# A helical minibinder against a Rhodococcus NTF2 family protein

The starting design was a 72-residue minibinder that laid its third helix against a nuclear transport factor 2 (NTF2) family protein from an unclassified Rhodococcus.

Starting design: NNEEEKEEIRAALEELREELKKNTKDKKKVEKAEEMLDEMEDAVAKETGSSDFFVFIDLSIQELIEIIEEMQ

Target: MNNPRAHAASRATARETVERYYELIDNGEVEAIDTFVVEHFSADSFVHRPESLRGGGRLDGLERVRRFSTSAAKHSGGPGAMRIGTVLVDPCADGWNILVELHFRIGDNWSRAMEWWTFHDGKATGIQAFYWDTAAMLAPASANVETV

Co-folded model of the target and the binder:
């Protein structure tokens, strides 16, 4: 690092981008998160969720990241239904890795995930989601329906 | 509220299925669109109240509308 002040500011900016993204989702800020994604994500950014989920897999490109993000905000469970815990920021050769402990509600229960963000040239380039319990996310509402 | 949203989704899917029936141009796209509708209807029937379900539905409907518009 040849400029410690710029390096520290870059790290802080990346972390603030991550925290603000989840805040916008939790608060249901549909219009604000759309603008935010346009400003802070790269044109070739992606969101990647486990293929076992309905609609899972990789969503490539800024347009799909915008659609995902606005939909997530639109369908948030209300303020406090999604919260971040530990945030780890680690440099890599061409940017930052940020791992986020995420807690969110599924019905009456809490679930958790680790979400891995990558940054390059001051922009978010991707988010990869790792859910603690994908089986719980796939369970139907009538999973315990009795048979005759 | 989740039940009101689910009823709105069912109505939207029915409307899209009716719109799909008007198209005879591309059998492969019609088959794909029908599979997407079937998957969404199955998901609505099994819904457990997660925001993940609604995000899946939103994205799937947007893609389906694009497919239908491409056939116009």
């Amino acid at each position: 690092m040849n400029n410690p002040r710029a390096h520290a500011a870059s790290r802080a900016t990346a972390r603030e981008t991550v925290e603000r993204y989840y805040e916008l989702i939790d608060n249901g800020e549909v219009e604000a998160i759309d603008t935010f994604v346009v400003e802070h994500f790269s044109a070739d950014s992606f969101v990647h969720r486990p293929e076992s989920l309905r609609g899972g897999g990789r969503l490539d490109g800024l347009e799909r990241v915008r659609r995902f993000s606005t939909s997530a905000a639109k369908h948030s469970g209300g303020p406090g239904a999604m919260r971040i815990g530990t945030v780890l920021v680690d440099p890599c050769a061409d940017g930052w890795n940020i791992l986020v402990e995420l807690h969110f509600r599924i019905g009456d229960n809490w679930s958790r995930a680790m979400e891995w963000w990558t940054f390059h040239d001051g922009k978010a380039t991707g988010i990869q989601a790792f859910y603690w319990d994908t089986a719980a996310m796939l369970a139907p509402a009538s999973a315990n329906v009795e048979t005759v | 509220n989740n039940e009101e949203e689910k009823e709105e989704i069912r109505a939207a899917l029915e409307e899209l299925r009716e719109e799909l029936k008007k198209n005879t141009k591309d059998k492969k796209k019609v088959e794909k669109a029908e599979e997407m509708l079937d998957e969404m209807e199955d998901a609505v029937a099994k819904e457990t109240g997660s925001s993940d379900f609604f995000v899946f539905i939103d994205l799937s409907i947007q893609e389906l509308i694009e497919i239908i518009e491409e056939m116009q």

In the middle of that helix, the binder's V55 and L59 rested on a target helix bearing R67, F68, S71 and A72, while its F56 lay against the target's loop at R54 and G55. The binder's S51, F54 and D58 gathered around the target's H75. Its acidic residues D42, D52 and E66 formed salt bridges with the target's R54, R49 and R67, respectively.

All structures and binding effects here were computed, so they are plausible guesses rather than measurements. Each variant was built on the best design so far, the incumbent, and compared with it. Substitutions always refer to the binder.

## The binding face of helix 3

The first variant, F54K, replaced a ring that leaned on the target's H75. In the prediction, the change seemed to do next to nothing, and the starting design stayed. Lysine also lay against H75, so its long hydrocarbon stem may have stood in for the ring in this setting.

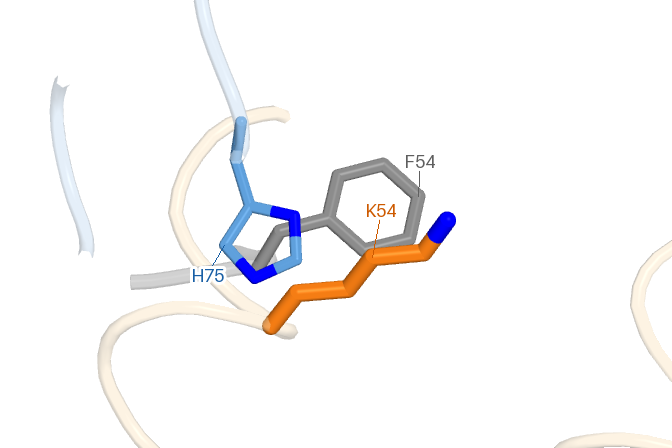
F54K beside the target's H75, with the old side chain in gray, the new one in orange and the target in blue. Throughout, dashed lines are the polar contacts of just the one model drawn; some don't hold up in repeat predictions, and the text doesn't count them.

L59K/E66Y altered a leucine resting on the target's R67 and F68 and a glutamate paired with R67. With these substitutions, predicted binding got far worse, and the binder could not be placed reliably. Putting a charge into a hydrophobic contact beside an arginine while removing that arginine's acidic partner was a plausible cause, though the two effects could not be separated.

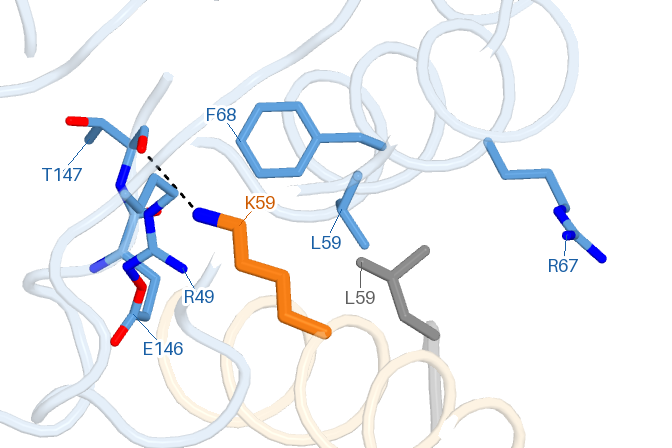
L59K, with target residues including L59, R67 and F68.

D52E/Q62G lengthened the acid that met the target's R49 and M137, and removed a side chain that lay against the target's R67. Once this variant was adopted, the binder was predicted to bind more tightly, and it became the incumbent. E52 kept both contacts, while G62 only grazed R67. Glutamate's extra reach may have eased the salt bridge, or glycine may have let the helix settle closer, but neither was tried alone.

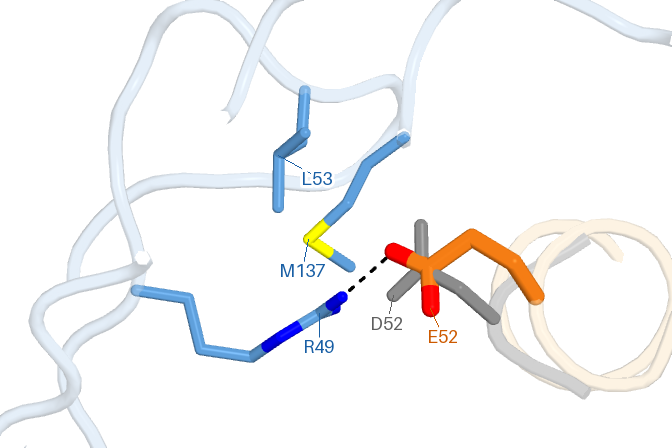
D52E among the target's R49, L53 and M137.

## Around the target's arginine-bearing loop

D42L/F56L changed two neighbors of the target's R54: an aspartate paired with it and a ring covering both it and G55. This variant was a far worse predicted binder than the incumbent. No dependable pose emerged, so its contacts could not be read. Leucine offers arginine neither a negative charge nor an aromatic face, and either loss could have mattered.

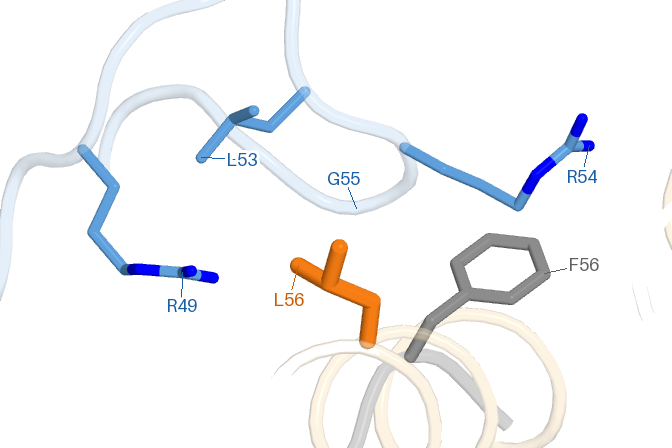
F56L with the target's R49, L53, R54 and G55.

E39R reversed a charge on helix 2, at a position that only brushed the target's R54. The change seemed to leave modelled binding where it was, and it was not kept. The new arginine was just as peripheral, which probably explained why its charge mattered so little.

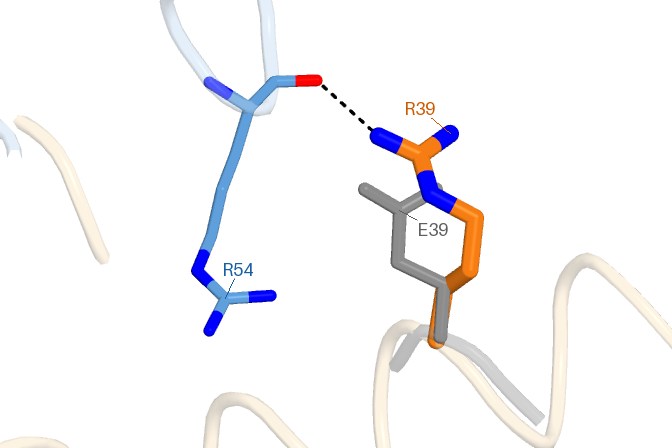
E39R and the target's R54.

T48P put proline in the loop before helix 3, where threonine made only glancing contact with the target's P140. When it came to predicted binding, this variant did better, and it became the incumbent, carrying D52E/Q62G with it. P48 had no lasting contact with the target. Elsewhere, however, the binder's E5 gained a salt bridge with the target's K74, and both E5 and V55 settled against the target's H75. Proline restricts the backbone, so it may have helped indirectly by setting how the helices were presented.

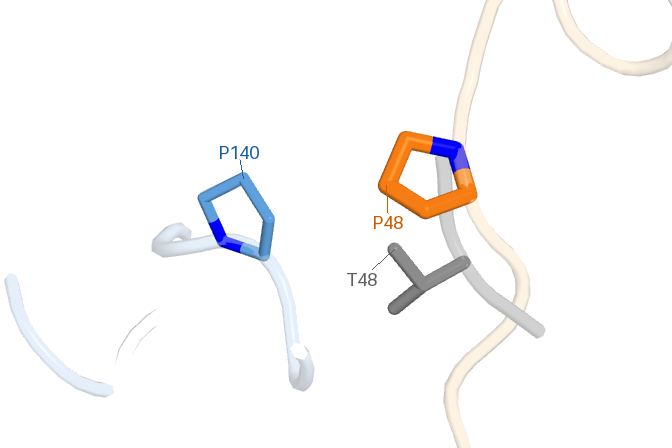
T48P and the target's P140.

E52R/G62D reversed the charge paired with the target's R49 and placed an acid where glycine skimmed the target's R67. With both in place, the binder was expected to bind far more loosely. The pose shifted: R52 reached the target's F104, E115, Y131 and M137, and D62 paired with R67. Meanwhile the R49 bridge disappeared, as did links from the binder's E5 and S51 to the target's K74 and H75 patch. The new contacts looked attractive, but apparently did not repay the arrangement they displaced.

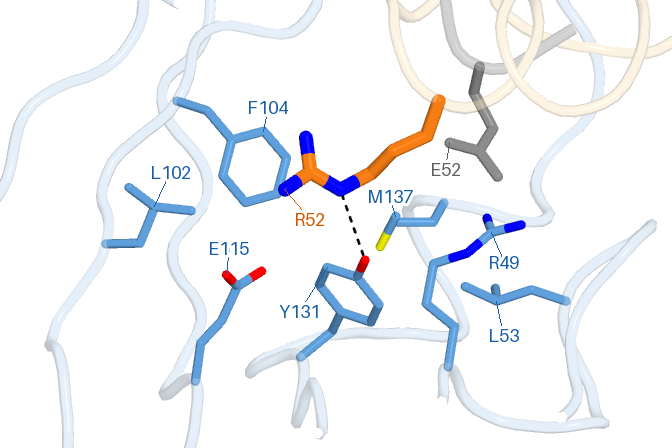
E52R, with target residues including R49, F104, E115, Y131 and M137.

E47R replaced a loop glutamate that, in the incumbent, formed a salt bridge with the target's R54. The variant was computed to be a far worse binder. R47 now put a positive charge beside R54, and the binder's E5 lost its bridge to the target's K74. Turning attraction into repulsion was the likeliest cause.

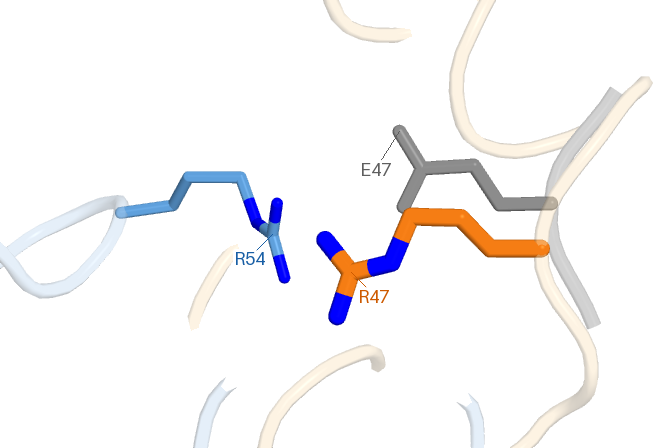
E47R and the target's R54.

A43D/E47L exchanged the same bridging glutamate for leucine and added an acid on helix 2, where alanine scarcely reached the target's R54. The change seemed to hurt predicted binding badly. Neither new residue held a steady contact with the target, and the binder's E5 again parted from the target's K74. An acid at position 43 apparently could not take over for one at 47, a reminder that a salt bridge needs geometry as well as charge.

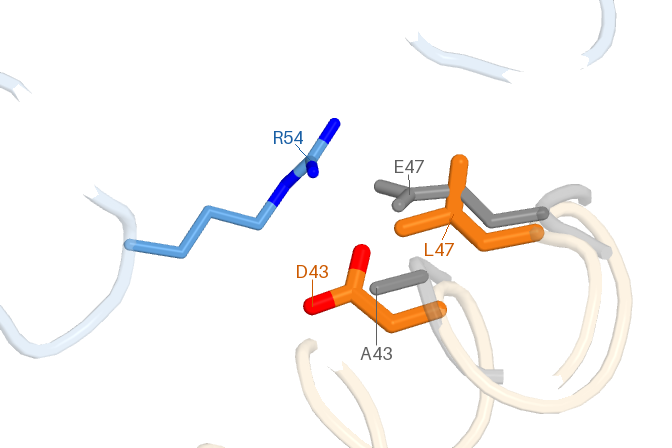
A43D/E47L and the target's R54.

## Along the target's helix

D58N/E66D neutralized an aspartate hydrogen-bonded to the target's S71 and H75, and shortened a glutamate that bridged the target's R64 and R67. Here, modelled binding got far worse. N58 kept the bond to S71 but not to H75, and D66 hardly reached R67, although the binder's E63 picked up R64. The lost histidine bond and the weakened pairing with R67 were both possible causes, and this variant could not distinguish them.

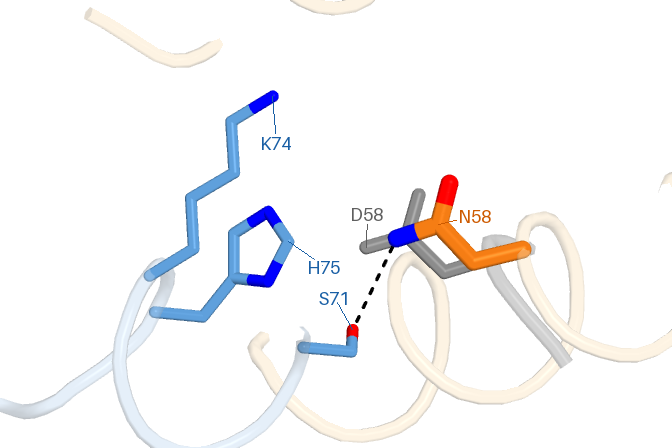
D58N with the target's S71, K74 and H75.

F54M swapped the ring lying on the target's H75 for a flexible, nonpolar chain. Once it was introduced, the binder was predicted to hold the target far more loosely. M54 still touched H75, but the binder's E5 let go of the target's K74 and H75, while its D42, A43 and E47 gained contacts with the target's R54. That redistribution may have been costly, but the local contacts did not explain why methionine fared badly when lysine had been tolerated in the starting design.

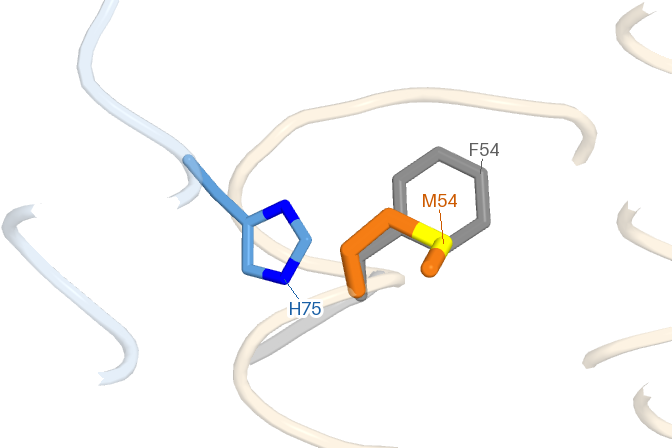
F54M and the target's H75.

V55I/F56Y/E66D enlarged the valine on the target's F68 and H75, added a hydroxyl to the ring on its R54, and shortened the acid between its R64 and R67. This variant was a better predicted binder than the incumbent and took its place. I55 fitted against the target's F68, S71 and A72, Y56 covered R54 and G55, and D66 held R67. The binder's E63 took up R64, its E52 regained the target's M137, and its E5 traded earlier contacts for a hydrogen bond to H75.

Fuller packing at positions 55 and 56 was a reasonable explanation, though no single substitution could be credited. E66D had now appeared in both a loss and a gain, so its own effect remained unknown.

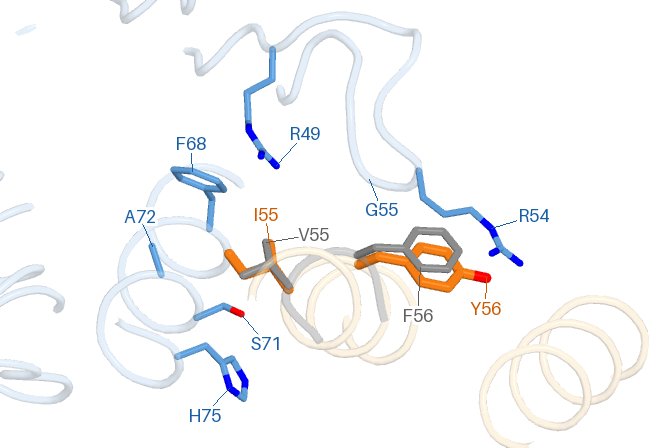
V55I/F56Y, with target residues including R54, G55, F68, S71 and A72.

P48L/F54G removed the loop proline at the fringe of the target's P140 and the ring on the target's H75. The change seemed to hurt in the prediction. The binder shifted, with L48 just brushing the target's A141 and G54 reaching H75 through a backbone hydrogen bond. Both substitutions allow more backbone freedom, which may have loosened the loop and the start of helix 3.

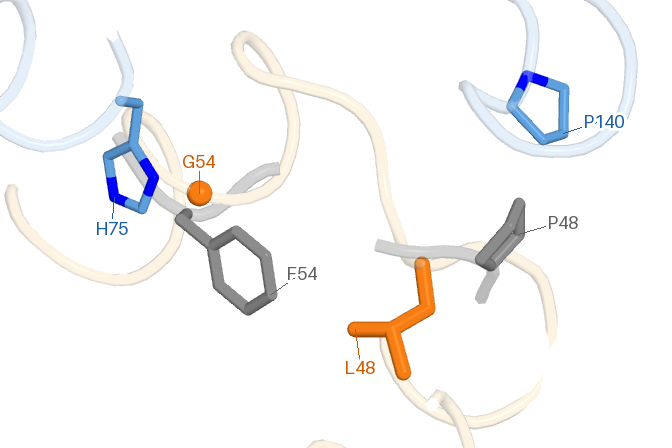
P48L/F54G with the target's H75 and P140.

## The surfaces facing the target's R49 and R54

A43Y put a large ring where alanine had only skirted the target's R54. As for predicted binding, it got worse. Y43 did lie against R54, and the binder's E39 paired with that arginine, but E47 lost its own bridge to it and E5 lost its bond to the target's H75. The tyrosine probably displaced a more useful interaction than it supplied.

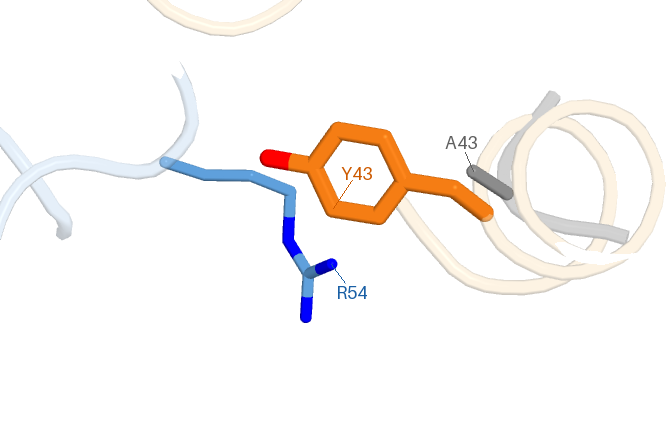
A43Y and the target's R54.

E47R was then tried on the updated incumbent, where the glutamate still paired with the target's R54. With the substitution made, the binder was expected to bind more loosely. Like charges again sat together, and the binder's E5 lost its bond to the target's H75. The penalty was smaller than before, but seeing it in two backgrounds strengthened the case for an acid here.

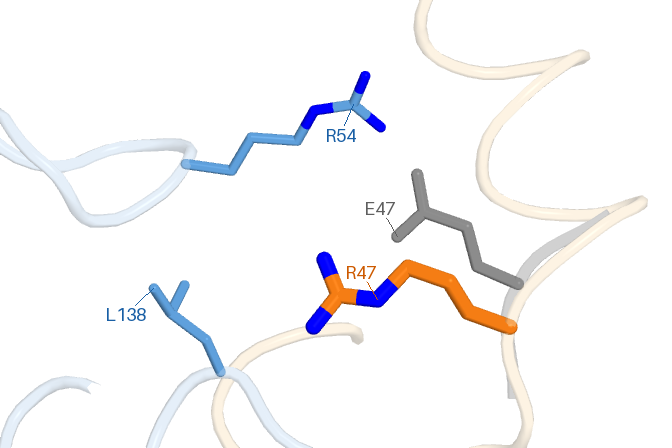
E47R with the target's R54 and L138.

E47W/Y56Q replaced both that glutamate and the ring covering the target's R54 and G55. The variant was modelled as a worse binder than the incumbent. In a shifted pose, W47 rested on the target's P140, while Q56 lay along the target's L53 and R54 and hydrogen-bonded to the backbone of R54 and M137. These contacts apparently did not offset the missing ring and the lost salt bridges, including those from the binder's E63 to the target's R64 and R67.

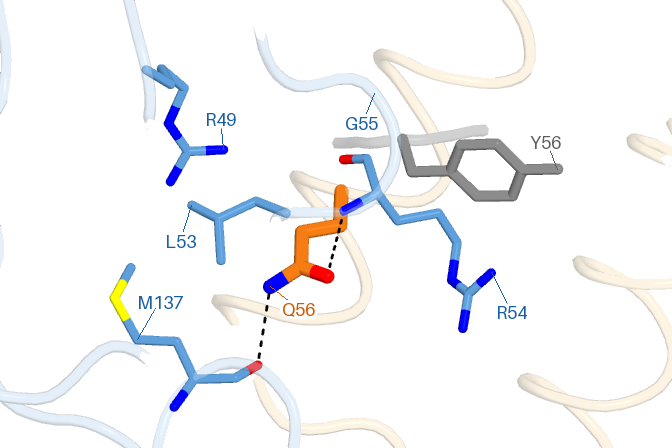
Y56Q, with target residues including L53, R54, G55 and M137.

F54I/Y56D exchanged two rings, one on the target's H75 and the other on its R54 and G55. The change seemed to hurt greatly in the prediction, which gave no trustworthy pose. Although aspartate might look a natural partner for R54, it lacks a ring's broad surface. That was only one possible cause, since isoleucine at position 54 could also have been responsible.

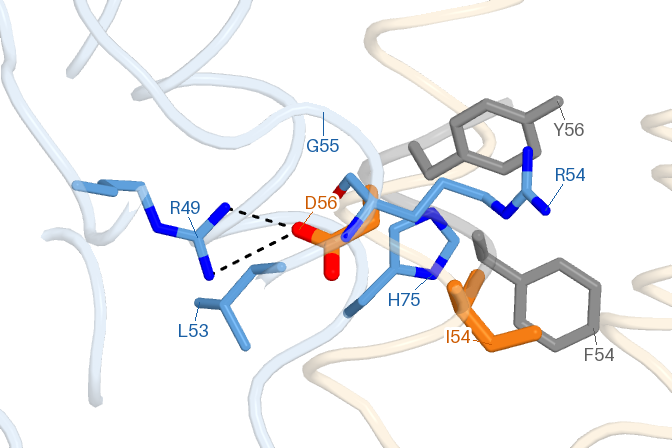
F54I/Y56D, with target residues including R54, G55 and H75.

E52G/Y56A removed the side chain meeting the target's R49 and M137 and trimmed the ring on its R54 and G55 to a methyl group. For this pair, computed binding got worse. The pose moved, G52 made no steady contact with the target, and A56 retained only R54. The binder's E8 found the target's K74, but its E63 lost the target's R67. Giving up both the R49 bridge and the aromatic surface likely outweighed what was gained.

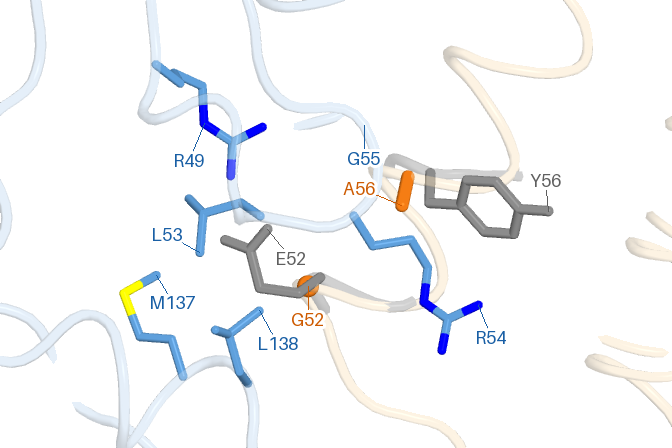
E52G/Y56A, with target residues including R49, R54, G55 and M137.

## The interface as a whole

The best design combined T48P/D52E/V55I/F56Y/Q62G/E66D. It was predicted to bind far better than the starting design, with a confidently modelled interface.

Final design: NNEEEKEEIRAALEELREELKKNTKDKKKVEKAEEMLDEMEDAVAKEPGSSEFFIYIDLSIGELIDIIEEMQ

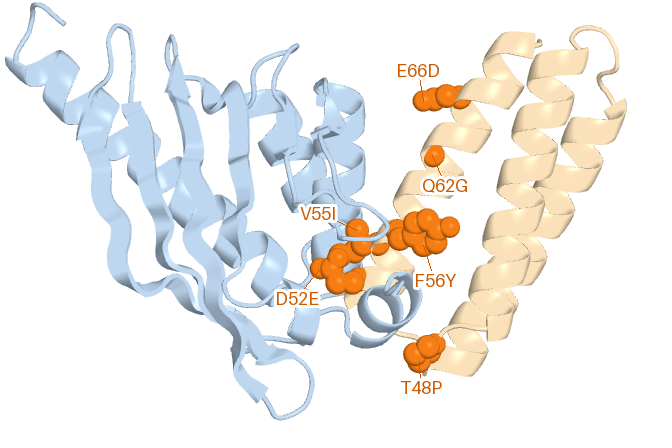
The final complex, with the target in pale blue, the binder in pale orange and the side chains that differ from the start as orange spheres.

The predictions favored a hydrophobic center on helix 3, with isoleucine at binder position 55 and leucine at 59 around the target's F68. They also favored an aromatic ring at 56, over the target's R54 and G55. Every variant without that ring fared worse, although each carried a second substitution. Around the target's H75, the best design used E5, S51, F54 and D58, and phenylalanine was the safest choice at 54 despite the early tolerance of lysine.

Around this center, the predictions favored acids placed to reach the target's arginines: E47 for R54, E52 for R49, E63 for R64 and R67, and D66 for R67. The evidence for E47 was the most direct. Proline at 48 helped on its own, probably through loop shape, while glycine at 62 was supported only together with E52.

The predictions argued against positive charges at binder positions 47, 52 and 59, against stripping the acid from 47, 52 or 58, and against a bulky ring at 43, though several of these warnings came from paired substitutions. Above all, they disfavored new contacts gained at the expense of the established salt bridges to the target's R49 and R54.